# Shaping a minibinder against a Clostridiaceae nuclease domain

The target is a Phage-Barnase-EndoU-ColicinE5/D-RelE like nuclease 3 domain-containing protein from Clostridiaceae, possibly just one domain of it: MKGYIRVGKIHSKVARLAGFNANGDVFASPGVYKHIRKRHFKQLGQNAIDNMTAIMKSILSSPDFIGHDPEKGATSIELVKKAGPFILLALEVDTENNYIYVASLYPLTEGKICSRLHSGRLIPLTSISEFKHLEKKIL

The starting minibinder, 67 residues long: MGKYIKNASPKQVEYIQRLIRNEFRKGGEKGAEELRKIAHELLSPLQALIFEEVYQIVVAEEKKLLQ

Co-folded model of the target and the binder:
């Protein structure tokens, strides 16, 4: 696809654990870069905006939390990684073409992380020793 | 045995129950076992323990429904 960037992959194991109804390559359109810059520049800052593709790739390769938007259900998967702030990568699937695309990229506060862990919207993965205090709050 | 499930939020337990039931109904006990292995591979240790307790309950109930 012209101008689209492959930013990573959702493996079938991750998809099954998140209840996501697709797996495979993830693409970022030119339009989503403009959208993220317009909507989230103040929250992300210049460095993140200049490095969006690298950040998307980093989150996809080694996320700290996974989940989905409950309003979208199985067509949504959310990946979060702490890289300074907690940054959420929102992905969606075009169910007709089994095509996974980046919907958004934005930071979450620690309070938002805690509330989403409590509600079950986010689930912590294996490499979270530095986040044990957040995990304790859901107990 | 039920130690970790009682400390998890009800929404977390409900979500895990749905995942396990869906996999069991798609691929039987083998489908649920595949999800169980994925959970132990990818989830944090605490979350994997919660999953395991829910898994044992849900699979036992699904097996009874097949009799």
């Amino acid at each position: 696809m012209k101008g689209y960037i492959r930013v990573g992959k959702i493996h079938s194991k991750v998809a099954r654990l998140a209840g996501f109804n697709a797996n495979g390559d993830v693409f970022a359109s030119p339009g989503v870069y403009k959208h993220i810059r317009k909507r989230h520049f103040k929250q992300l800052g210049q460095n993140a905006i200049d490095n969006m593709t690298a950040i998307m790739k980093s989150i996809l390769s080694s996320p700290d939390f996974i989940g989905h938007d409950p309003e979208k259900g199985a067509t949504s998967i959310e990946l979060v990684k702490k890289a300074g702030p907690f940054i959420l990568l929102a992905l969606e699937v075009d169910t007709e073409n089994n095509y996974i695309y980046v919907a958004s990229l934005y930071p979450l506060t620690e309070g938002k992380i805690c509330s989403r862990l409590h509600s079950g919207r986010l689930i912590p993965l294996t490499s979270i020793s530095e986040f044990k205090h957040l995990e304790k709050k859901i107990l | 045995m039920g130690k970790y499930i009682k400390n998890a939020s009800p929404k977390q337990v409900e979500y895990i129950q749905r995942l396990i039931r869906n996999e069991f109904r798609k691929g039987g006990e083998k489908g649920a076992e595949e999800l169980r292995k994925i959970a132990h591979e990818l989830l944090s240790p605490l979350q994997a323990l919660i999953f395991e307790e829910v898994y044992q309950i849900v699979v036992a109930e699904e097996k009874k429904l097949l009799q």

The site joins the target's Lys13–Ala18 helical segment, its His118–Thr126 stretch and its tail, from Glu135 to Leu139. The binder meets it with helices 2, 3 and 4 and nearby loops. Every structure and binding outcome here is computed, not measured.

## The turn from helix 3 to helix 4

Q: What does Leu43Pro do in the binder's loop?

A: It is predicted to be deleterious, so the starting design remains the current lead. Leu43 rests against target Leu17 and Ile123, while the variant has no reliable placement. Proline may restrict the loop's shape.

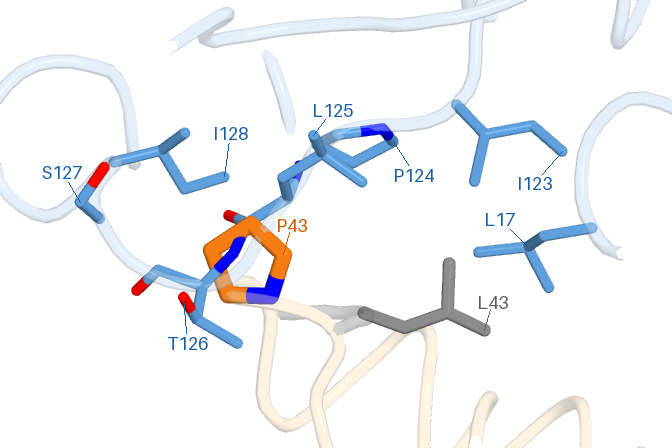
Leu43Pro overlaid on the earlier pose near target Leu17 and Ile123, with the old side chain gray, the new one orange and target residues blue. Throughout, dashed lines are the polar contacts of just the one model drawn; some don't hold up in repeat predictions, and the text doesn't count them.

Q: What about Leu42Ser, in helix 3?

A: Predicted binding is much stronger, and this becomes the current lead. Serine gives up leucine's packing on target Lys13, Val14 and Leu17 but keeps the backbone hydrogen bond to target Thr126. Binder Gln12, Leu35 and Ile38 gain contacts while Lys11 and Tyr15 lose some, suggesting that the binder settles differently.

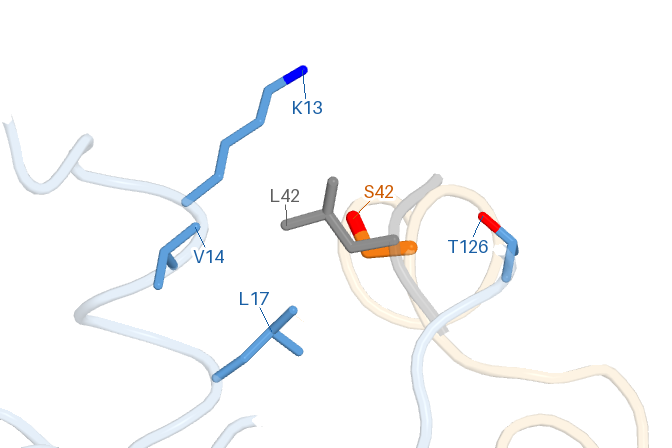
Leu42Ser with target Lys13, Val14, Leu17 and Thr126.

Q: How do Glu41Asp, Leu43Val and Gln47Tyr fare together?

A: The modelled interaction gets stronger, and all three carry forward. The shorter Asp41 loses the salt bridge to target Lys13. Val43 still meets target Leu17 and Ile123, and Tyr47 inherits target Ile123, Pro124 and Ile138, a nonpolar patch that may suit a ring. Helix 2 also gains contacts, and no swap can be credited alone.

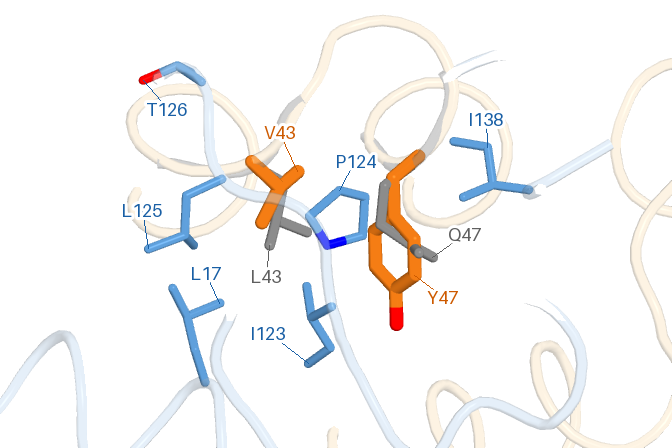
Leu43Val and Gln47Tyr with target Leu17, Ile123, Pro124 and Ile138.

## The face over target Arg16 and Leu17

Q: What follows from Arg18His, Leu19Gly and Glu34Leu?

A: The predicted effect is strongly negative, and the lead stands. The complex becomes uncertain. Binder Arg18 has no lasting contact to lose, but glycine removes the side chain covering target Leu17, and Leu34 cannot replace glutamate's salt bridge to target Arg16.

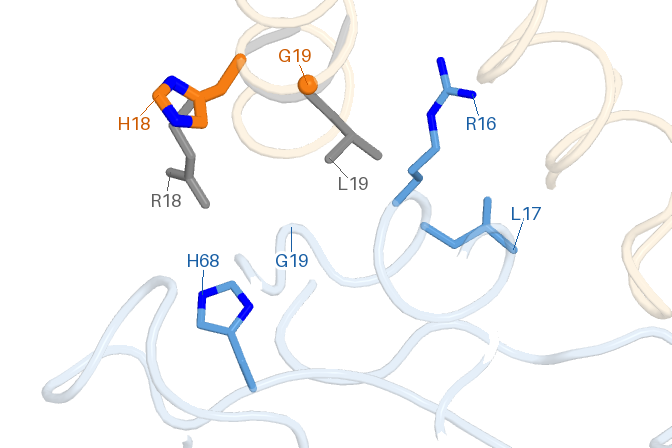
Leu19Gly and Arg18His overlaid on the earlier pose near target Arg16, Leu17 and His68.

Q: How does helix 3 respond to Leu35Pro?

A: Predicted binding is far weaker, so the swap is dropped. Leu35 lies against target Arg16, and with proline no dependable arrangement emerges. Lacking a backbone NH, proline probably disrupts the helix.

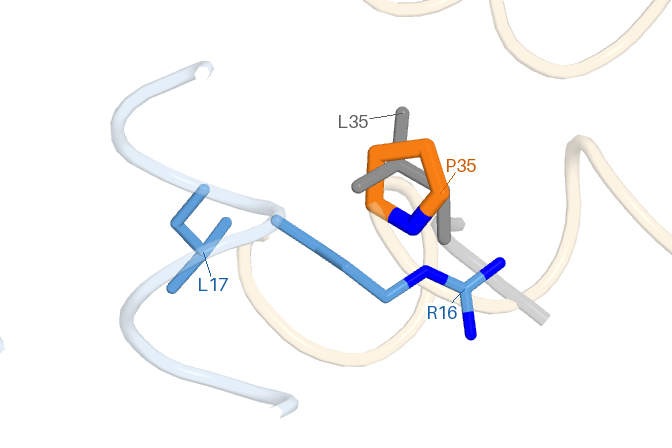
Leu35Pro overlaid on the earlier pose beside target Arg16 and Leu17.

Q: What happens with Leu19Trp, Glu34Tyr and Leu46Lys?

A: The set is predicted to be highly deleterious and is left behind. Its binding position is unclear. Tryptophan adds bulk at target Leu17, tyrosine removes a charge facing target Arg16, and lysine brings a charge to target Ile138 and Leu139. Any could contribute.

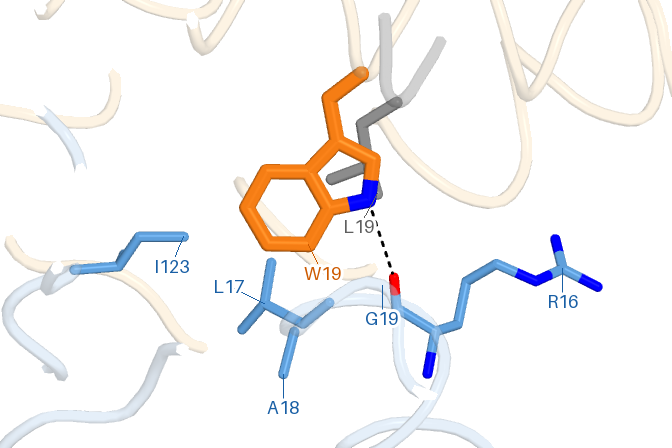
Leu19Trp with target Arg16, Leu17, Ala18 and Ile123.

Q: And Gln12Arg, Glu23Phe and Val43Tyr?

A: The modelled interaction gets much weaker, leaving the lead unchanged. In the lead, Gln12 hydrogen-bonds to the backbone of target Leu117 and Ile138, Glu23 pairs with target Arg16, and Val43 touches target Leu17 and Ile123. Larger side chains may not fit, but the variant's placement is too uncertain to tell.

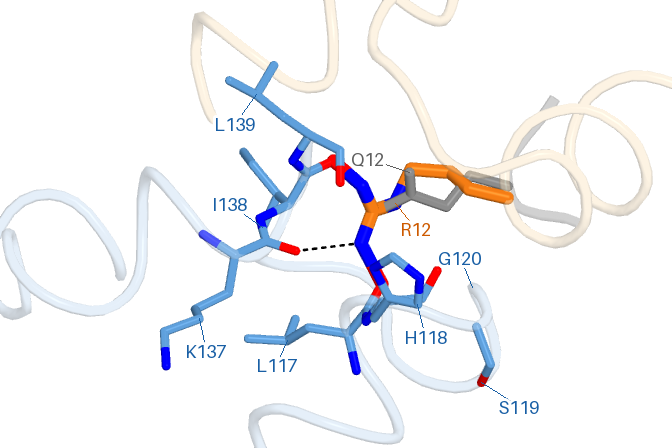
Gln12Arg with target Leu117, His118 and Ile138.

## The edge near target His118 and Ile138

Q: What do Lys11Ile, Arg18Phe and Ile50Leu bring?

A: Predicted binding is much weaker, and none is kept. The variant finds no convincing position. Among the original residues, Lys11 leans on target Ser119, Ile50 only grazes the target's tail and Arg18 has no regular partner, so the contacts explain little.

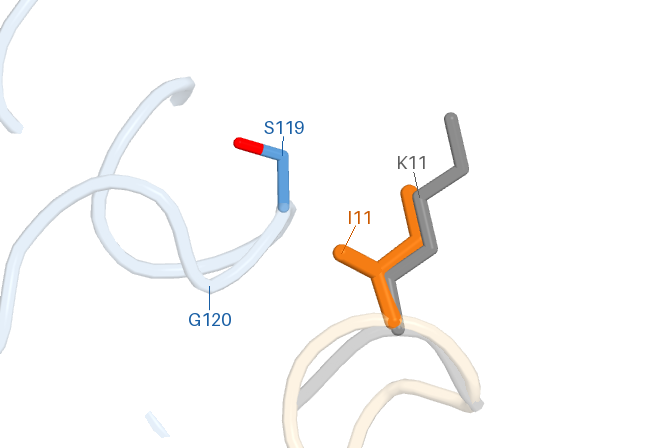
Lys11Ile overlaid on the earlier pose near target Ser119 and Gly120.

Q: How do Ser9Asp, Val43Ile and Leu46Ala compare?

A: Their predicted effect is sharply negative, so the lead stays. With no trustworthy complex, explanations are tentative. Aspartate puts a charge where Ser9 bonds to target His118's backbone, isoleucine adds bulk near target Leu17, and alanine has less surface to offer target Ile138 and Leu139.

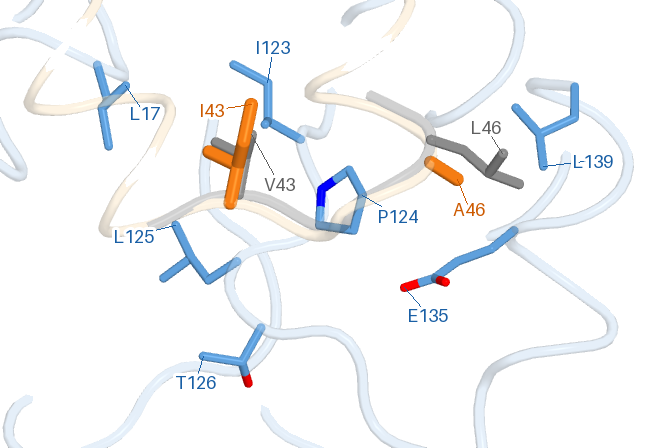
Val43Ile and Leu46Ala with target Leu17, Ile123, Glu135 and Leu139.

Q: What comes of Ser9Arg with Ile50Ser?

A: The pair is predicted to be strongly deleterious and is discarded. How it would dock is unresolved. Arginine may crowd serine's spot against target His118, while Ser50 removes a nonpolar side chain from the fringe of the target's tail.

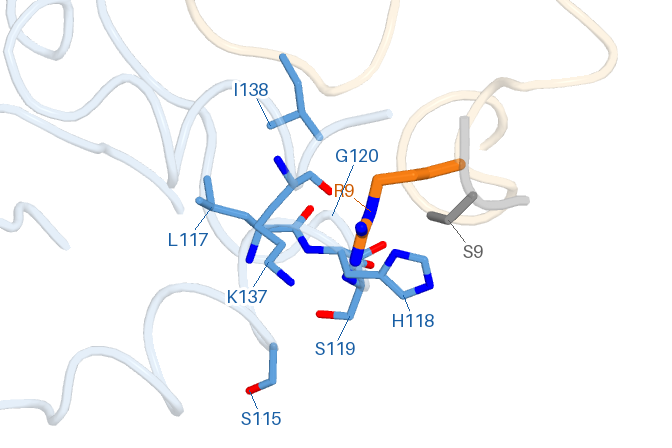
Ser9Arg overlaid on the earlier pose near target His118, Ser119 and Ile138.

## Helix 2 and the target's backbone

Q: What is the result of Tyr15Arg and Ser42Trp?

A: Predicted binding is stronger, making this the current lead. Tyr15 bonds to the backbone of target Leu17 and Ala18. Arg15 instead reaches that of target Ala18, Gly120 and Arg121, as suits a side chain rich in hydrogen-bond donors. Trp42 adds packing on target Val14 and keeps the backbone bond to target Thr126. Either swap could drive the gain.

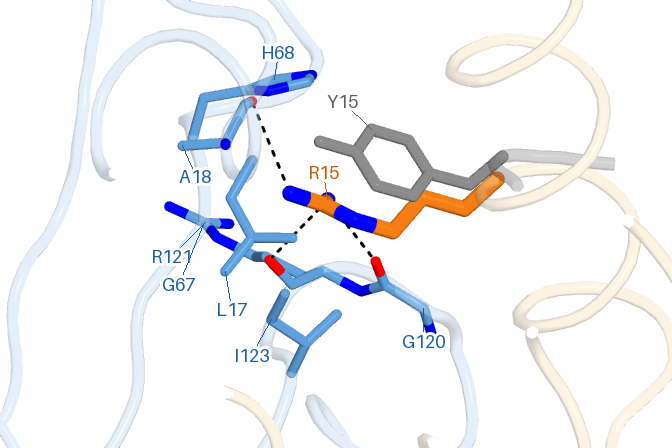
Tyr15Arg with target Ala18, Gly120, Arg121 and Ile123.

Q: What does Leu19Tyr do alone?

A: The modelled interaction gets far weaker, so leucine stays. Tyrosine keeps the contact with target Leu17 and adds hydrogen bonds to target His68 and the backbone of target Ala18. However, binder Arg15 loses its own bond to that alanine, so the new contacts may come at a neighbour's expense.

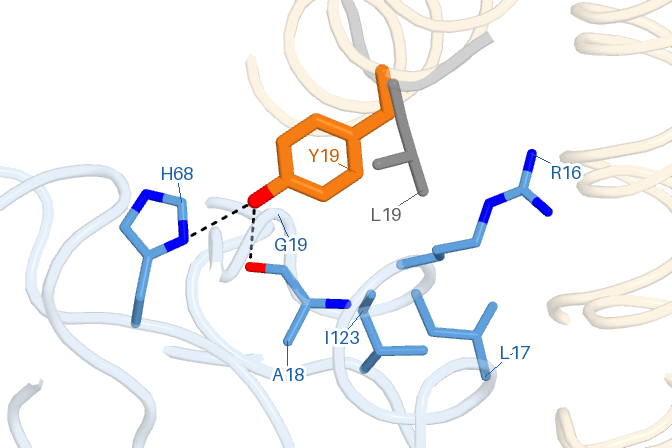
Leu19Tyr with target Leu17, Ala18, Gly19 and His68.

Q: How about Arg15Lys, Glu34Lys and Val43Ile?

A: The predicted effect is heavily negative, and the lead holds. Lys15 trades arginine's backbone network for a bond to target His68, so charge alone seems a poor substitute. Lys34 loses the salt bridge to target Arg16, and binder Gly31 loses its bond there too. Ile43 adds contact with target Ile123 without rescuing the set.

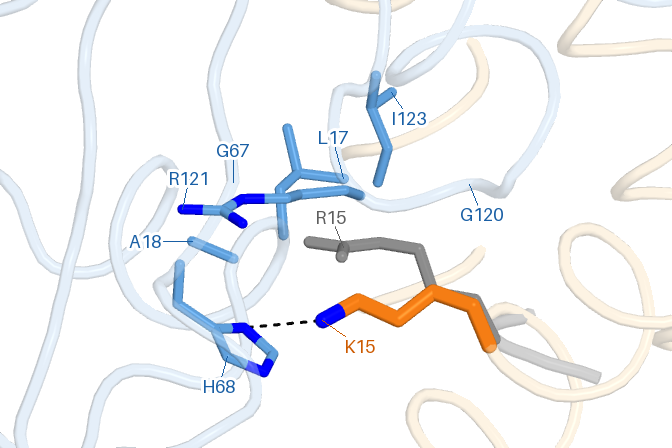
Arg15Lys with target Ala18, His68, Gly120 and Arg121.

Q: Where do Ala8Gly, Leu19Ile and Glu23Val lead?

A: Predicted binding is far weaker, and the swaps are set aside. Gly8 loses alanine's faint touch on the target's tail, and Ile19 only brushes target Leu17. Val23 cannot pair with target Arg16, which also loses its bond to binder Gly31.

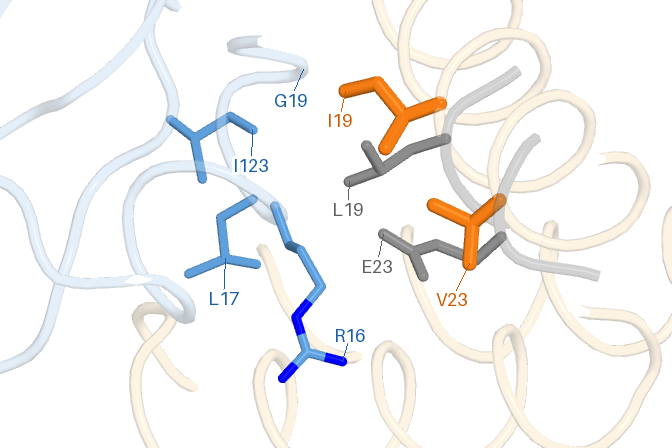
Leu19Ile and Glu23Val with target Arg16, Leu17 and Ile123.

## Helix 4 and the target's tail

Q: What happens with Ala8Arg, Lys11Thr and Tyr47Thr?

A: They are predicted to be very deleterious together, so the lead is retained. Arg8 reaches target Leu139, and Thr11 still meets target Ser119. Thr47 bonds to target Glu135 but leaves target Ile123 and Ile138, perhaps a poor trade for the ring's coverage. Binder Gln12 and Arg15 also lose bonds to the target's backbone.

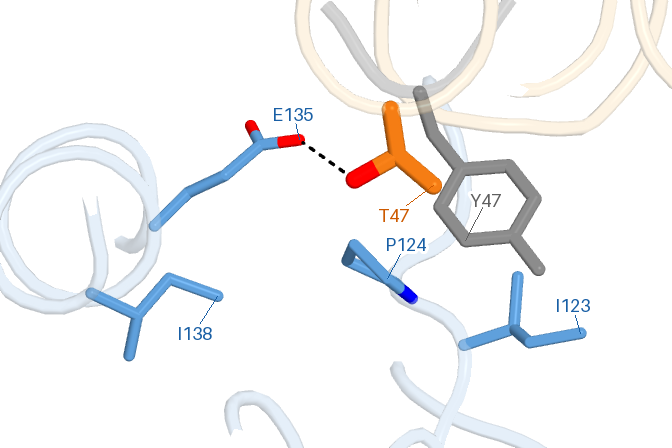
Tyr47Thr with target Ile123, Pro124, Glu135 and Ile138.

Q: And Ala8Asn, Glu34Arg and Leu46Tyr?

A: The modelled interaction weakens greatly, and none carries forward. Arg34 replaces a salt bridge with a like charge beside target Arg16. Tyr46 gives up leucine's hold on target Glu135, Ile138 and Leu139, and Asn8 finds no stable partner.

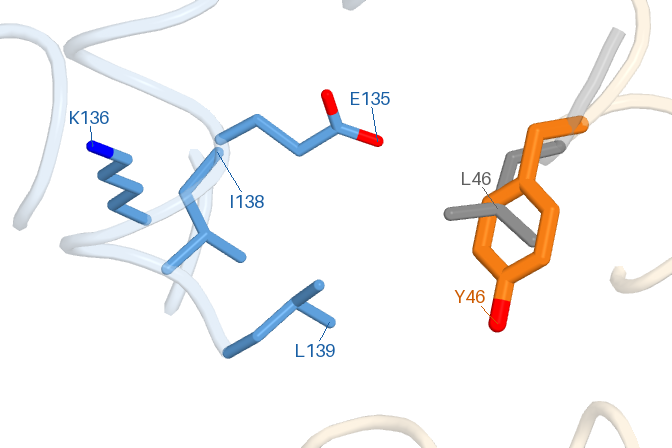
Leu46Tyr with target Glu135, Ile138 and Leu139.

Q: What do Glu23Leu and Leu46Glu change?

A: Predicted binding is much weaker, so both are dropped. Leu23 touches target Arg16 but cannot balance its charge. Glu46 leaves the tail to bond with target Ser127, possibly repelled by target Glu135. Binder Trp42 also loses its backbone bond to target Thr126.

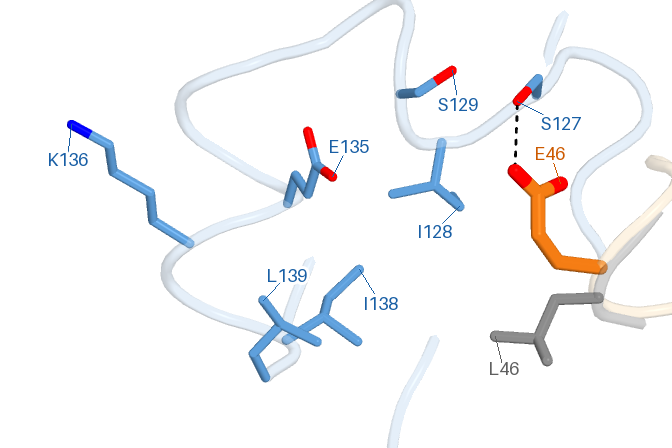
Leu46Glu with target Ser127, Glu135, Ile138 and Leu139.

## The binder's loops and target Lys13

Q: How do Ser9Ala, Asp41Glu and Val43Thr fare?

A: The predicted effect is positive, and the variant becomes the current lead. Ala9 loses serine's hydrogen bond to target His118 but keeps the packing there and a backbone bond to target Ile138. The longer Glu41 restores the salt bridge to target Lys13, while Thr43, shaped like valine, stays against target Leu17. Their separate contributions are unknown.

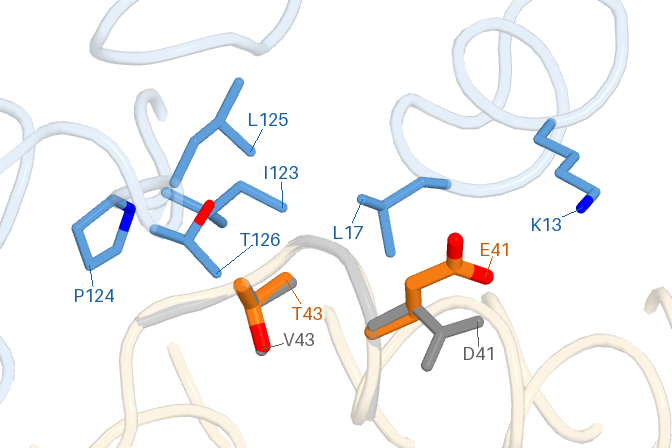
Val43Thr and Asp41Glu with target Lys13, Leu17 and Thr126.

## What this target wants

That variant is the best overall, with a confidently modelled interface and much stronger predicted binding than the start: MGKYIKNAAPKQVERIQRLIRNEFRKGGEKGAEELRKIAHEWTSPLYALIFEEVYQIVVAEEKKLLQ

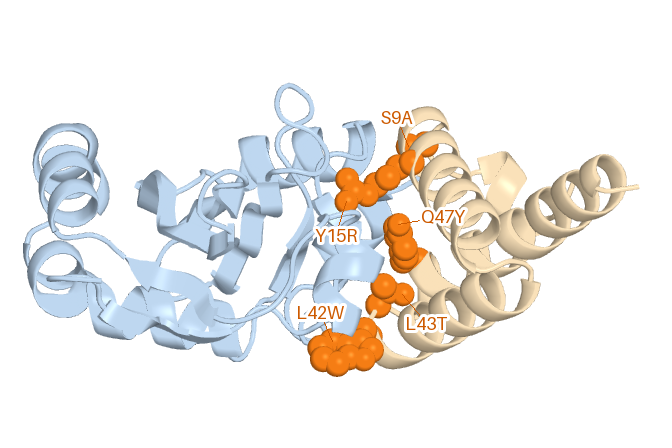
The final complex, with the target pale blue, the binder pale orange and side chains that differ from the start as orange spheres.

The predictions favor binder glutamates at 23 and 34, facing target Arg16. Glu41 can pair with target Lys13, though that bridge appears optional. Nonpolar contact comes from binder Leu19 and Ile38 on target Leu17, Leu35 along target Arg16, and Leu46 and Tyr47 around target Ile138.

They also favor hydrogen bonds to the target's backbone, from the side chains of binder Gln12 and Arg15 and the main chain at 9, 42 and 44. Position 42 accommodates both serine and tryptophan, while compact residues appear to suit 9 and 43.

The clearest things to avoid, each modelled alone, are proline at binder 35 or 43 and tyrosine at 19. Combined swaps argue more tentatively against removing the acids facing target Arg16, replacing binder Leu46 or shrinking Tyr47. Extra contacts do not guarantee stronger predicted binding.